The target is an SCP domain-containing protein from Rhodobacterales, and the sequence used here may be a single domain of it.

Target sequence: MRNLLILAVLALAACQPTPPPAPTISMTQAATPSSSMAALINQQRAANGLGPITEDARLSNASRRHAQDMVANDYFSHRGLNGSDLSSRARAAGYTCVAAENIAWGQRTEADVMTAWMNSPGHRRNILLRDAQQFGIGRFDNHWVMLLGRGC

Starting minibinder, 90 residues: MSFPALSISYTIDRGGLRLSFRLSPSSSSSSSEESDEDLEEAFEYILEAARKLEEHGELSEEEIRRLRRAYKKLSKKYGDDVELNLQEAQ

Co-folded model of the target and the binder:
């Protein structure tokens, strides 16, 4: 019988991160609840000296459709099977100044996917775009899509 | 009956693609029809994908599909004690 220890031979040093407690999104969730992703994004942006961004329904619709397409057709790519990319998908939803896209699968919560994206330099850079004004978020099954837009 | 708990985790971030794996076996195990050979194959697929990502900075769609299948098999055995995820930025 081969043990799970075979993965230890594969892996970089097994480091069990001691994650901080889930961020306490305080506090004043009063007026209109945005998605919890909006609170998570803006916590990270504020911690990095950036202004808040808002969820845009057009970007979220495009994000959800791409997540649905990836699940339905069993693939994982920024390029859709019909040749679409973030720009053409956002434009089809009525949004013209999309700037970036993060995708993921396997994370189970918005907090988990935000943590994973912020720990990856390319994904983090997209979330911290200085001129971003809106975002969209879509989830279907365990697939996630986020779009960042400049609002023009 | 249960092996001593050993937590294994690693992350490979290359070419805009990030692969993360964690297995944290608990003292309780879920019953499963998966054979030891099927579980070993699943781990070998994850190992191969990690190596290709580190070496080439990319994975093919077939390699990604194999990762999803490997995760399904491991999840049947280990439940929430296993996490496997993939993410990409553009």
């Amino acid at each position: 019988m081969r043990n799970l220890l075979i993965l230890a031979v594969l892996a970089l040093a097994a480091c069990q991160p001691t994650p901080p407690p889930a961020p306490t999104i305080s506090m004043t969730q009063a007026a209109t609840p945005s998605s919890s992703m909006a609170a998570l994004i803006n916590q990270q942006r504020a911690a990095n000296g950036l202004g808040p961004i808002t969820e845009d329904a057009r970007l979220s619709n495009a994000s959800r459709r791409h997540a649905q397409d990836m699940v339905a057709n069993d693939y994982f790519s920024h390029r859709g099977l019909n040749g679409s990319d973030l720009s053409s998908r956002a434009r089809a939803a009525g949004y013209t100044c999309v700037a970036a896209e993060n995708i993921a699968w396997g994370q189970r919560t918005e907090a988990d996917v935000m943590t994973a994206w912020m720990n990856s330099p390319g994904h983090r850079r997209n979330i911290l775009l200085r001129d971003a004004q809106q975002f969209g978020i879509g989830r279907f099954d365990n697939h996630w899509v986020m779009l960042l837009g400049r609002g023009c | 009956m249960s092996f001593p708990a050993l937590s294994i985790s690693y992350t490979i971030d290359r070419g805009g693609l990030r692969l993360s794996f964690r297995l944290s076996p608990s003292s309780s195990s879920s019953s499963s029809e998966e054979s030891d050979e099927d579980l070993e194959e699943a781990f070998e697929y994850i190992l191969e994908a990690a190596r290709k990502l580190e070496e080439h900075g990319e994975l093919s769609e077939e390699e990604i599909r194999r990762l999803r299948r490997a995760y399904k098999k491991l999840s049947k055995k280990y439940g929430d004690d296993v996490e496997l995820n993939l993410q990409e930025a553009q």

The site is an exposed strand edge, running from the target's Glu101 to Trp105, and the loops and helices around it. The binder's third strand pairs with this edge backbone to backbone, while its second helix lies against the target loop carrying Asp74, Tyr75 and Phe76. All structures and binding effects described here are computed, not measured. Each mutant is made from the baseline, the best design so far, and is compared with it.

The predicted binding outcome for Gln87Thr, with the starting design as the point of comparison, is a wash. On the binder's third strand, Gln87 hydrogen bonds to the target's Gln107 and the backbone of Ala116. The shorter threonine gives these up, but bonds to the target's His123 and still packs against Ala104 and Trp117, while the binder's Glu61 loses touch with the Tyr75 loop. Glutamine's long reach appears dispensable, and the baseline stays as it is.

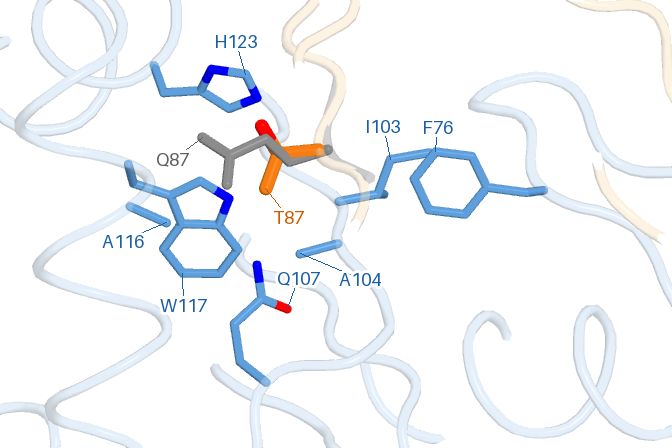
Gln87Thr near the target's Ala104, Trp117 and His123, with the old side chain gray, the new one orange and target residues blue. These views use one predicted model apiece and draw its polar contacts as dashes; the text follows the consensus of the predictions, so the two can differ.

If Arg68Met is made, the binder is expected to bind the target better. Arg68, in the second helix, forms a salt bridge with the target's Asp74 and rests on Trp105. Methionine keeps the Trp105 contact and adds Tyr75, so a flexible, uncharged side chain probably suits this aromatic patch. The pose also shifts: the binder's Arg69 takes over the bridge to Asp74, its Glu61 trades a hydrogen bond with the target's Phe76 backbone for one with Ser77, and its Tyr71 lets go of the target's Arg108. This mutant becomes the baseline.

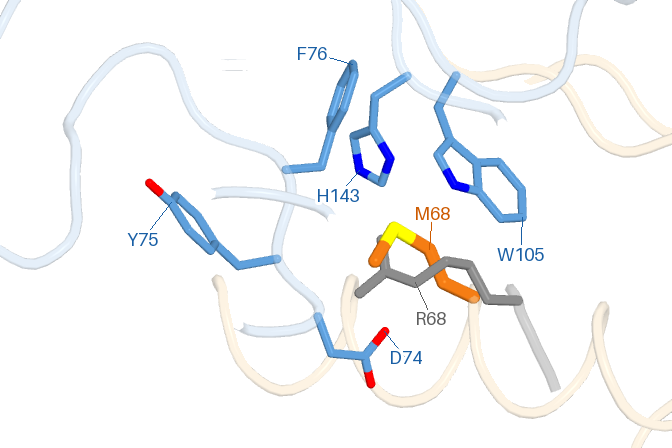
Arg68Met beside the target's Asp74, Tyr75, Phe76 and Trp105.

Carrying Arg69Trp+Leu86Gln, the binder is severely impaired in predicted binding, and no reliable complex emerges. Tryptophan cannot replace Arg69's salt bridge to the target's Asp74, and glutamine puts a polar amide where the binder's Leu86 packs against the target's Phe76 and Trp105. Either could be responsible.

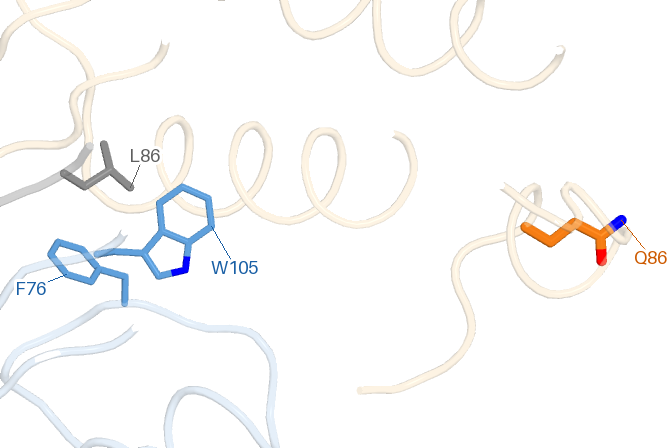
Leu86Gln by the target's Phe76 and Trp105, overlaid on the baseline pose.

Relative to the baseline, Arg65Glu+Asp80Leu greatly weakens the modelled association, leaving the binder's placement uncertain. Arg65, in the second helix, lies against the target's Asp74, where a glutamate could be repelled. Asp80, in a binder loop, forms a salt bridge with the target's Arg108 that leucine cannot make. Both substitutions work against the local charge pairing, though their shares in the loss are unknown.

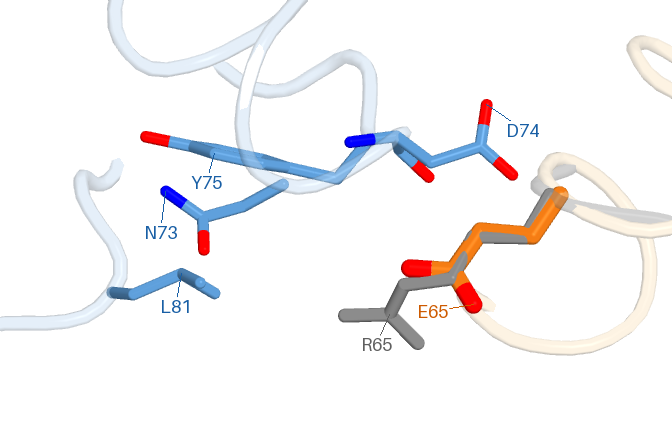
Arg65Glu near the target's Asp74 and Tyr75, overlaid on the baseline pose.

For Glu61Val+Glu88Gln+Ala89Tyr, the computed outcome is a large loss, with no dependable pose. Valine removes the side chain that hydrogen bonds to the target's Ser77. The other substitutions fall on the pairing strand, where Glu88 rests on the target's Phe76, His78 and Ile103, and Ala89 sits against Gly122 and His123. Tyrosine may be too bulky for that spot, but it is not tested alone.

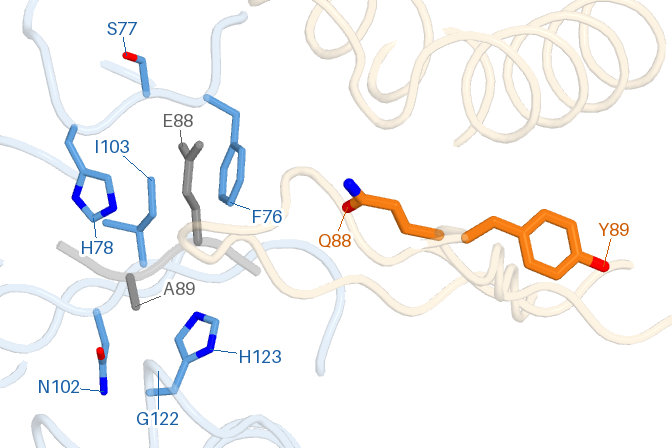
Glu88Gln+Ala89Tyr near the target's His78, Ile103, Gly122 and His123, overlaid on the baseline pose.

If Gln90Arg is made, the binder is predicted to bind worse. At the binder's C-terminus, arginine packs against the target's His78 and Leu86 just as glutamine does, and its backbone keeps the hydrogen bonds to Glu101 and Asn126. The contacts do not explain the decline.

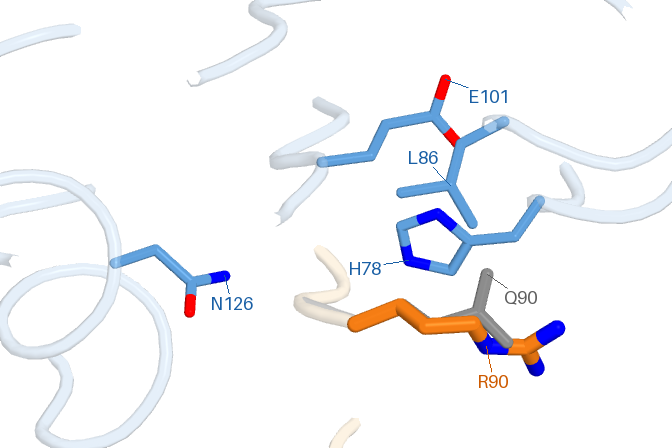
Gln90Arg among the target's His78, Leu86, Glu101 and Asn126.

With Gln87Arg+Ala89Gln, the binder is much impaired in modelled binding and finds no convincing position. Both side chains project from the same face of the strand, Gln87 toward the target's Ala116 and Trp117, and Ala89 toward Gly122 and His123. Enlarging them together may push the strand away from its partner.

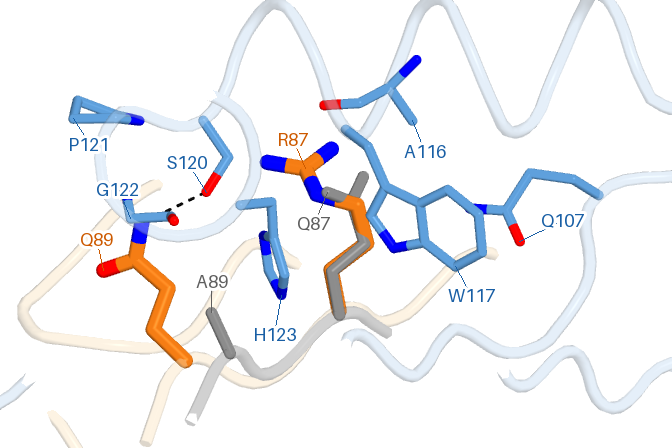
Gln87Arg+Ala89Gln facing the target's Ala116, Trp117, Gly122 and His123.

Arg22Tyr+Leu86Val+Glu88Leu sharply weakens the predicted association, and the complex cannot be placed with confidence. Arg22, on the binder's second strand, has no lasting contact with the target, whereas Leu86 and Glu88 both lean on the target's Phe76. Valine shortens one side chain and leucine changes the shape and charge of the other. Being hydrophobic does not guarantee a fit, although the culprit here is unresolved.

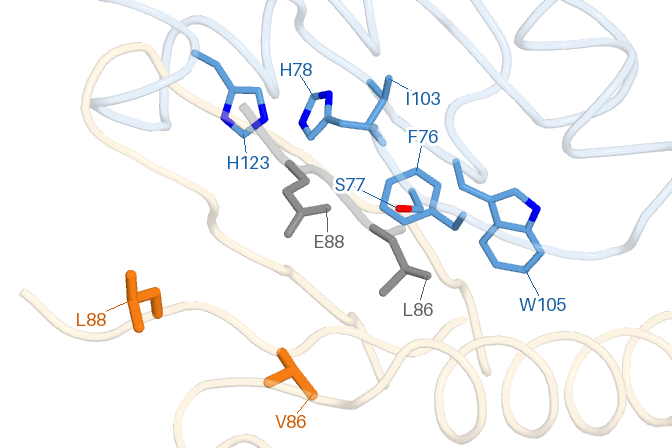
Leu86Val+Glu88Leu by the target's Phe76, His78, Ile103 and Trp105, overlaid on the baseline pose.

The predicted outcome for Leu84Ala is a heavy loss, with no trustworthy pose. Leu84, on the third strand, packs against the target's Trp105. Cutting it back to a methyl group presumably uncovers part of the indole ring, and may also loosen the binder's own packing.

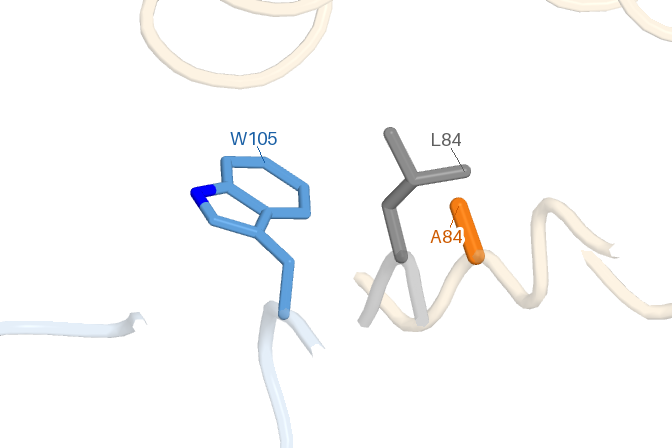
Leu84Ala next to the target's Trp105, overlaid on the baseline pose.

If Leu86Ser is made, the binder is expected to bind far worse, again without a settled position. Serine could still make the backbone hydrogen bond to the target's Trp105, but it is small and polar where leucine covers the rings of Phe76 and Trp105. Because this substitution comes alone, it suggests that strand pairing needs nonpolar packing to support it.

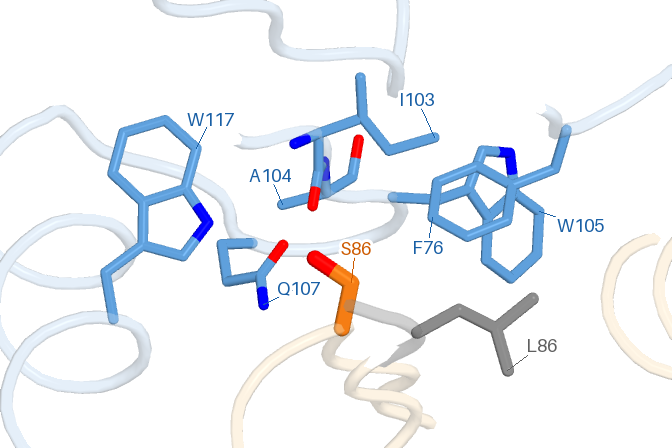
Leu86Ser near the target's Phe76 and Trp105, overlaid on the baseline pose.

Carrying Glu83Tyr, the binder is impaired in computed binding. Either residue at this third-strand position only grazes the target's Arg108. The pose shifts, however, and the binder's Arg18, Glu61 and Ile64 lose their respective contacts with the target's Asn119 backbone, Ser77 and Phe76. Even a peripheral substitution can apparently disturb how the rest of the binder sits.

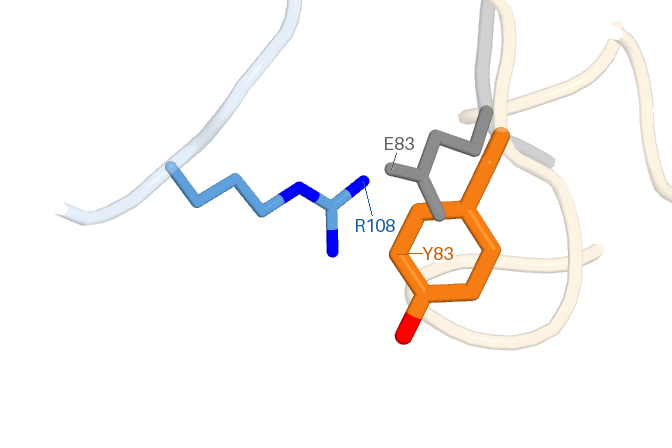
Glu83Tyr beside the target's Arg108.

Relative to the baseline, Leu86Tyr markedly weakens the predicted association. Tyrosine keeps the backbone bond to the target's Trp105 and still touches Phe76, but no longer packs on Trp105. As the binder shifts, its Glu61 settles against the target's Ser77 and its Arg18 loses the bond to Asn119. With both smaller and larger replacements faring badly, this position seems to need leucine's size and shape as well as its nonpolar character.

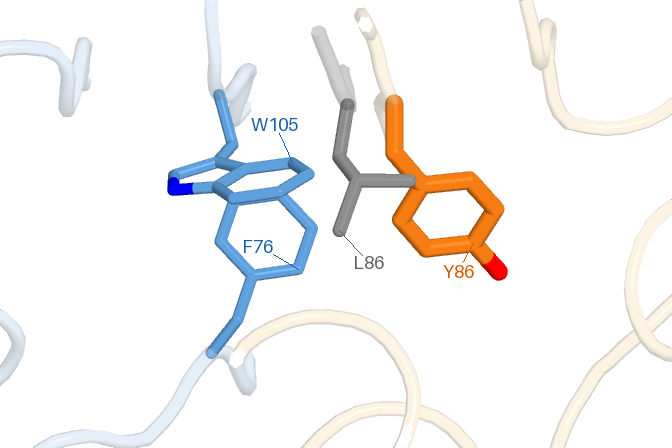
Leu86Tyr by the target's Phe76 and Trp105, with the baseline binder overlaid on the new pose.

For Leu17Ile+Gln87Phe+Gln90Asp, the modelled outcome is a large loss, and no credible complex forms. Leu17, on the second strand, only brushes the target's Phe76. Phenylalanine brings a rigid ring to the space beside the target's Trp117 and His123, while aspartate adds negative charge near Glu101. Crowding and repulsion are both plausible, but these effects cannot be separated.

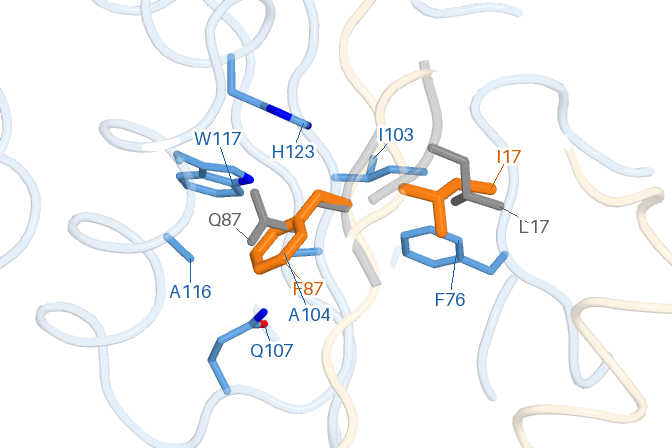
Leu17Ile+Gln87Phe with the target's Phe76, Ala116, Trp117 and His123.

If Glu88Met is made, the binder is predicted to bind better. Methionine touches the same target residues as glutamate, Phe76, His78 and Ile103, and the backbone bonds to His78, Ile103 and His123 persist. The likely benefit is that a pliable, neutral side chain replaces a charge in largely nonpolar surroundings. Glutamine and leucine appeared here only alongside other substitutions, so their own merits remain unknown. Met88 joins the baseline.

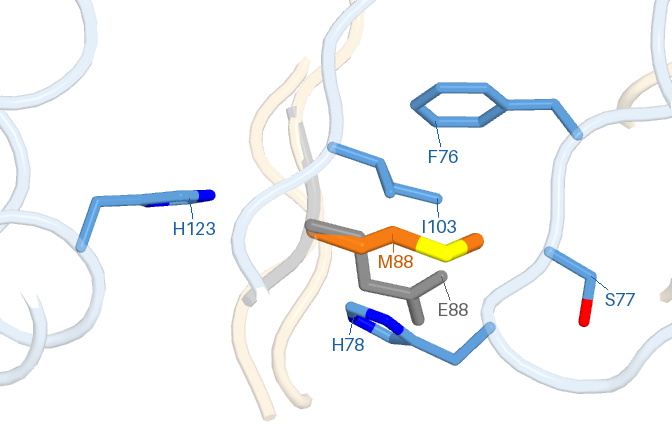
Glu88Met against the target's Phe76, His78 and Ile103, with the previous binder overlaid on the new pose.

Carrying Asn85Glu+Gln87Ala, the binder is improved in predicted binding. Glu85 stays against the target's Gln107 but drops asparagine's hydrogen bond to its backbone. Ala87 gives up glutamine's hydrogen bonds and packs on the target's Ala104 and His123. Meanwhile, the backbone of the binder's Leu86 gains a bond to Gln107, and its Glu61 forms a salt bridge with the target's Arg79. A small residue at 87 may let the strand seat more snugly, but the gain belongs to the pair, and both are carried forward.

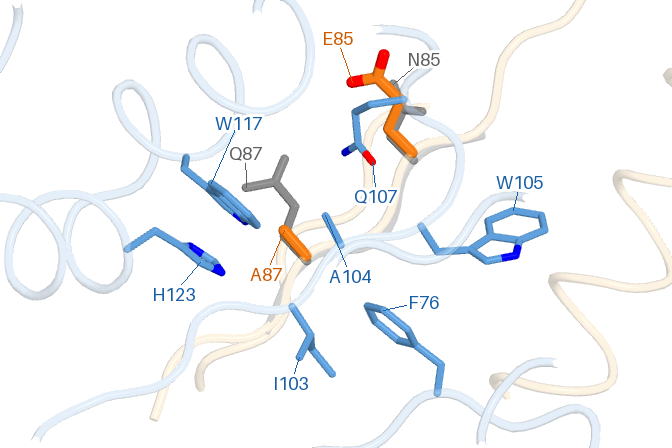
Asn85Glu+Gln87Ala near the target's Ala104, Gln107 and His123.

Arg69Lys leaves the computed association about where it is. Lysine keeps the positive charge on the second helix but does not sustain arginine's salt bridge to the target's Asp74, and the bridge from the binder's Glu61 to the target's Arg79 also disappears. These links seem to contribute little. The baseline keeps Arg69.

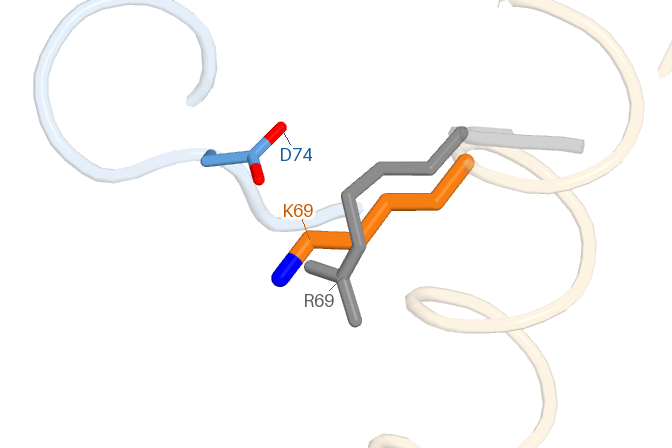
Arg69Lys near the target's Asp74.

The predicted outcome for Ile8Ser+Lys77Arg+Ala89Ser is a gain. Binder positions 8, in the first strand, and 77, in the second helix, make no persistent target contact before or after. Ser89 is small and reproduces alanine's packing on the target's Gly122 and His123, along with its backbone bonds to His78 and His123. The bridge between the binder's Glu61 and the target's Arg79 is lost. Nothing in these contacts accounts for the improvement, and all three substitutions enter the baseline together.

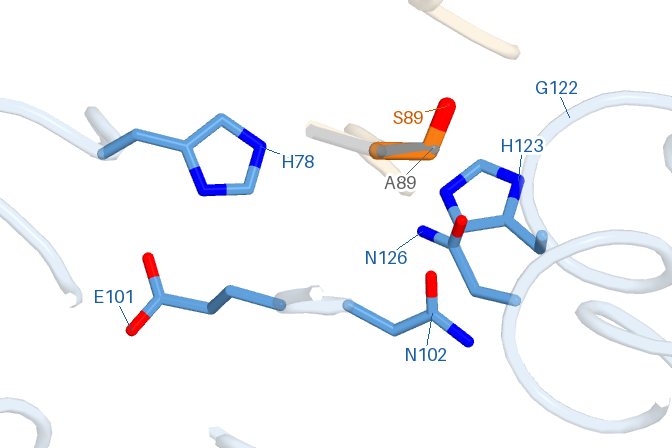
Ala89Ser beside the target's His78, Gly122 and His123.

If Ile12Val+His56Glu+Arg69Lys is made, the binder is expected to bind about equally well. Positions 12 and 56, in the binder's first strand and first helix, hold no steady contact with the target, and Lys69 retains only a faint touch on the target's Asp74. The arginine bridge again looks optional, and the baseline is unchanged.

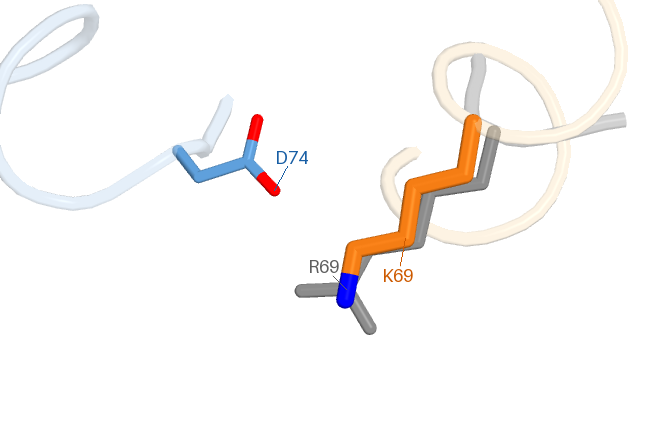
Arg69Lys and the target's Asp74.

The best design overall therefore carries Ile8Ser+Arg68Met+Lys77Arg+Asn85Glu+Gln87Ala+Glu88Met+Ala89Ser. It is predicted to bind far better than the starting design, and its interface is modelled with confidence.

Final sequence: MSFPALSSSYTIDRGGLRLSFRLSPSSSSSSSEESDEDLEEAFEYILEAARKLEEHGELSEEEIRRLMRAYKKLSKRYGDDVELELAMSQ

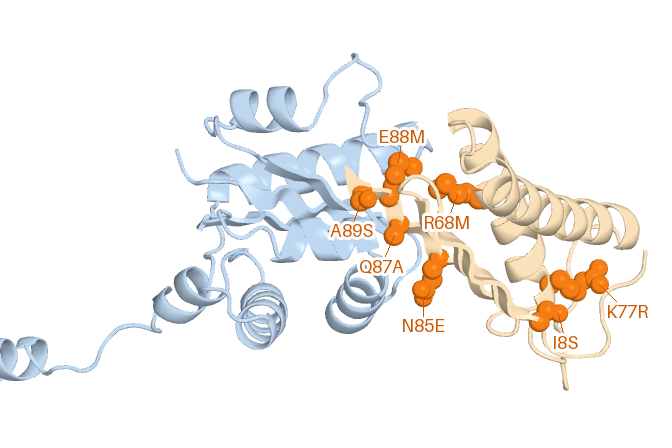
The whole final complex, with the target pale blue, the binder pale orange and side chains that differ from the start shown as orange spheres.

Against this target, the predictions favor a binder strand that pairs with Glu101, Ile103 and Trp105 and also hydrogen bonds through its backbone to His78 and His123. Nonpolar side chains support that pairing: leucine at binder positions 84 and 86, and methionine at 68 and 88, together cover the target's Phe76, Ile103 and Trp105. On the strand's other face, toward the target's Ala104, Gly122 and His123, small residues such as Ala87 and Ser89 fit well, and glutamine is preferred to arginine at 90. Around the rim, the favored design sets basic residues near the target's Asp74 and an acidic one near Arg108, although the salt bridge from position 69 appears expendable.

The clearest things to avoid are trimming the binder's Leu84, replacing its Leu86 with a small polar or bulky aromatic residue, and placing tyrosine at 83. Large side chains at 87 and 89, and disrupted charge pairing at 65 and 80, also call for caution, though the predictions against them come only from combined substitutions.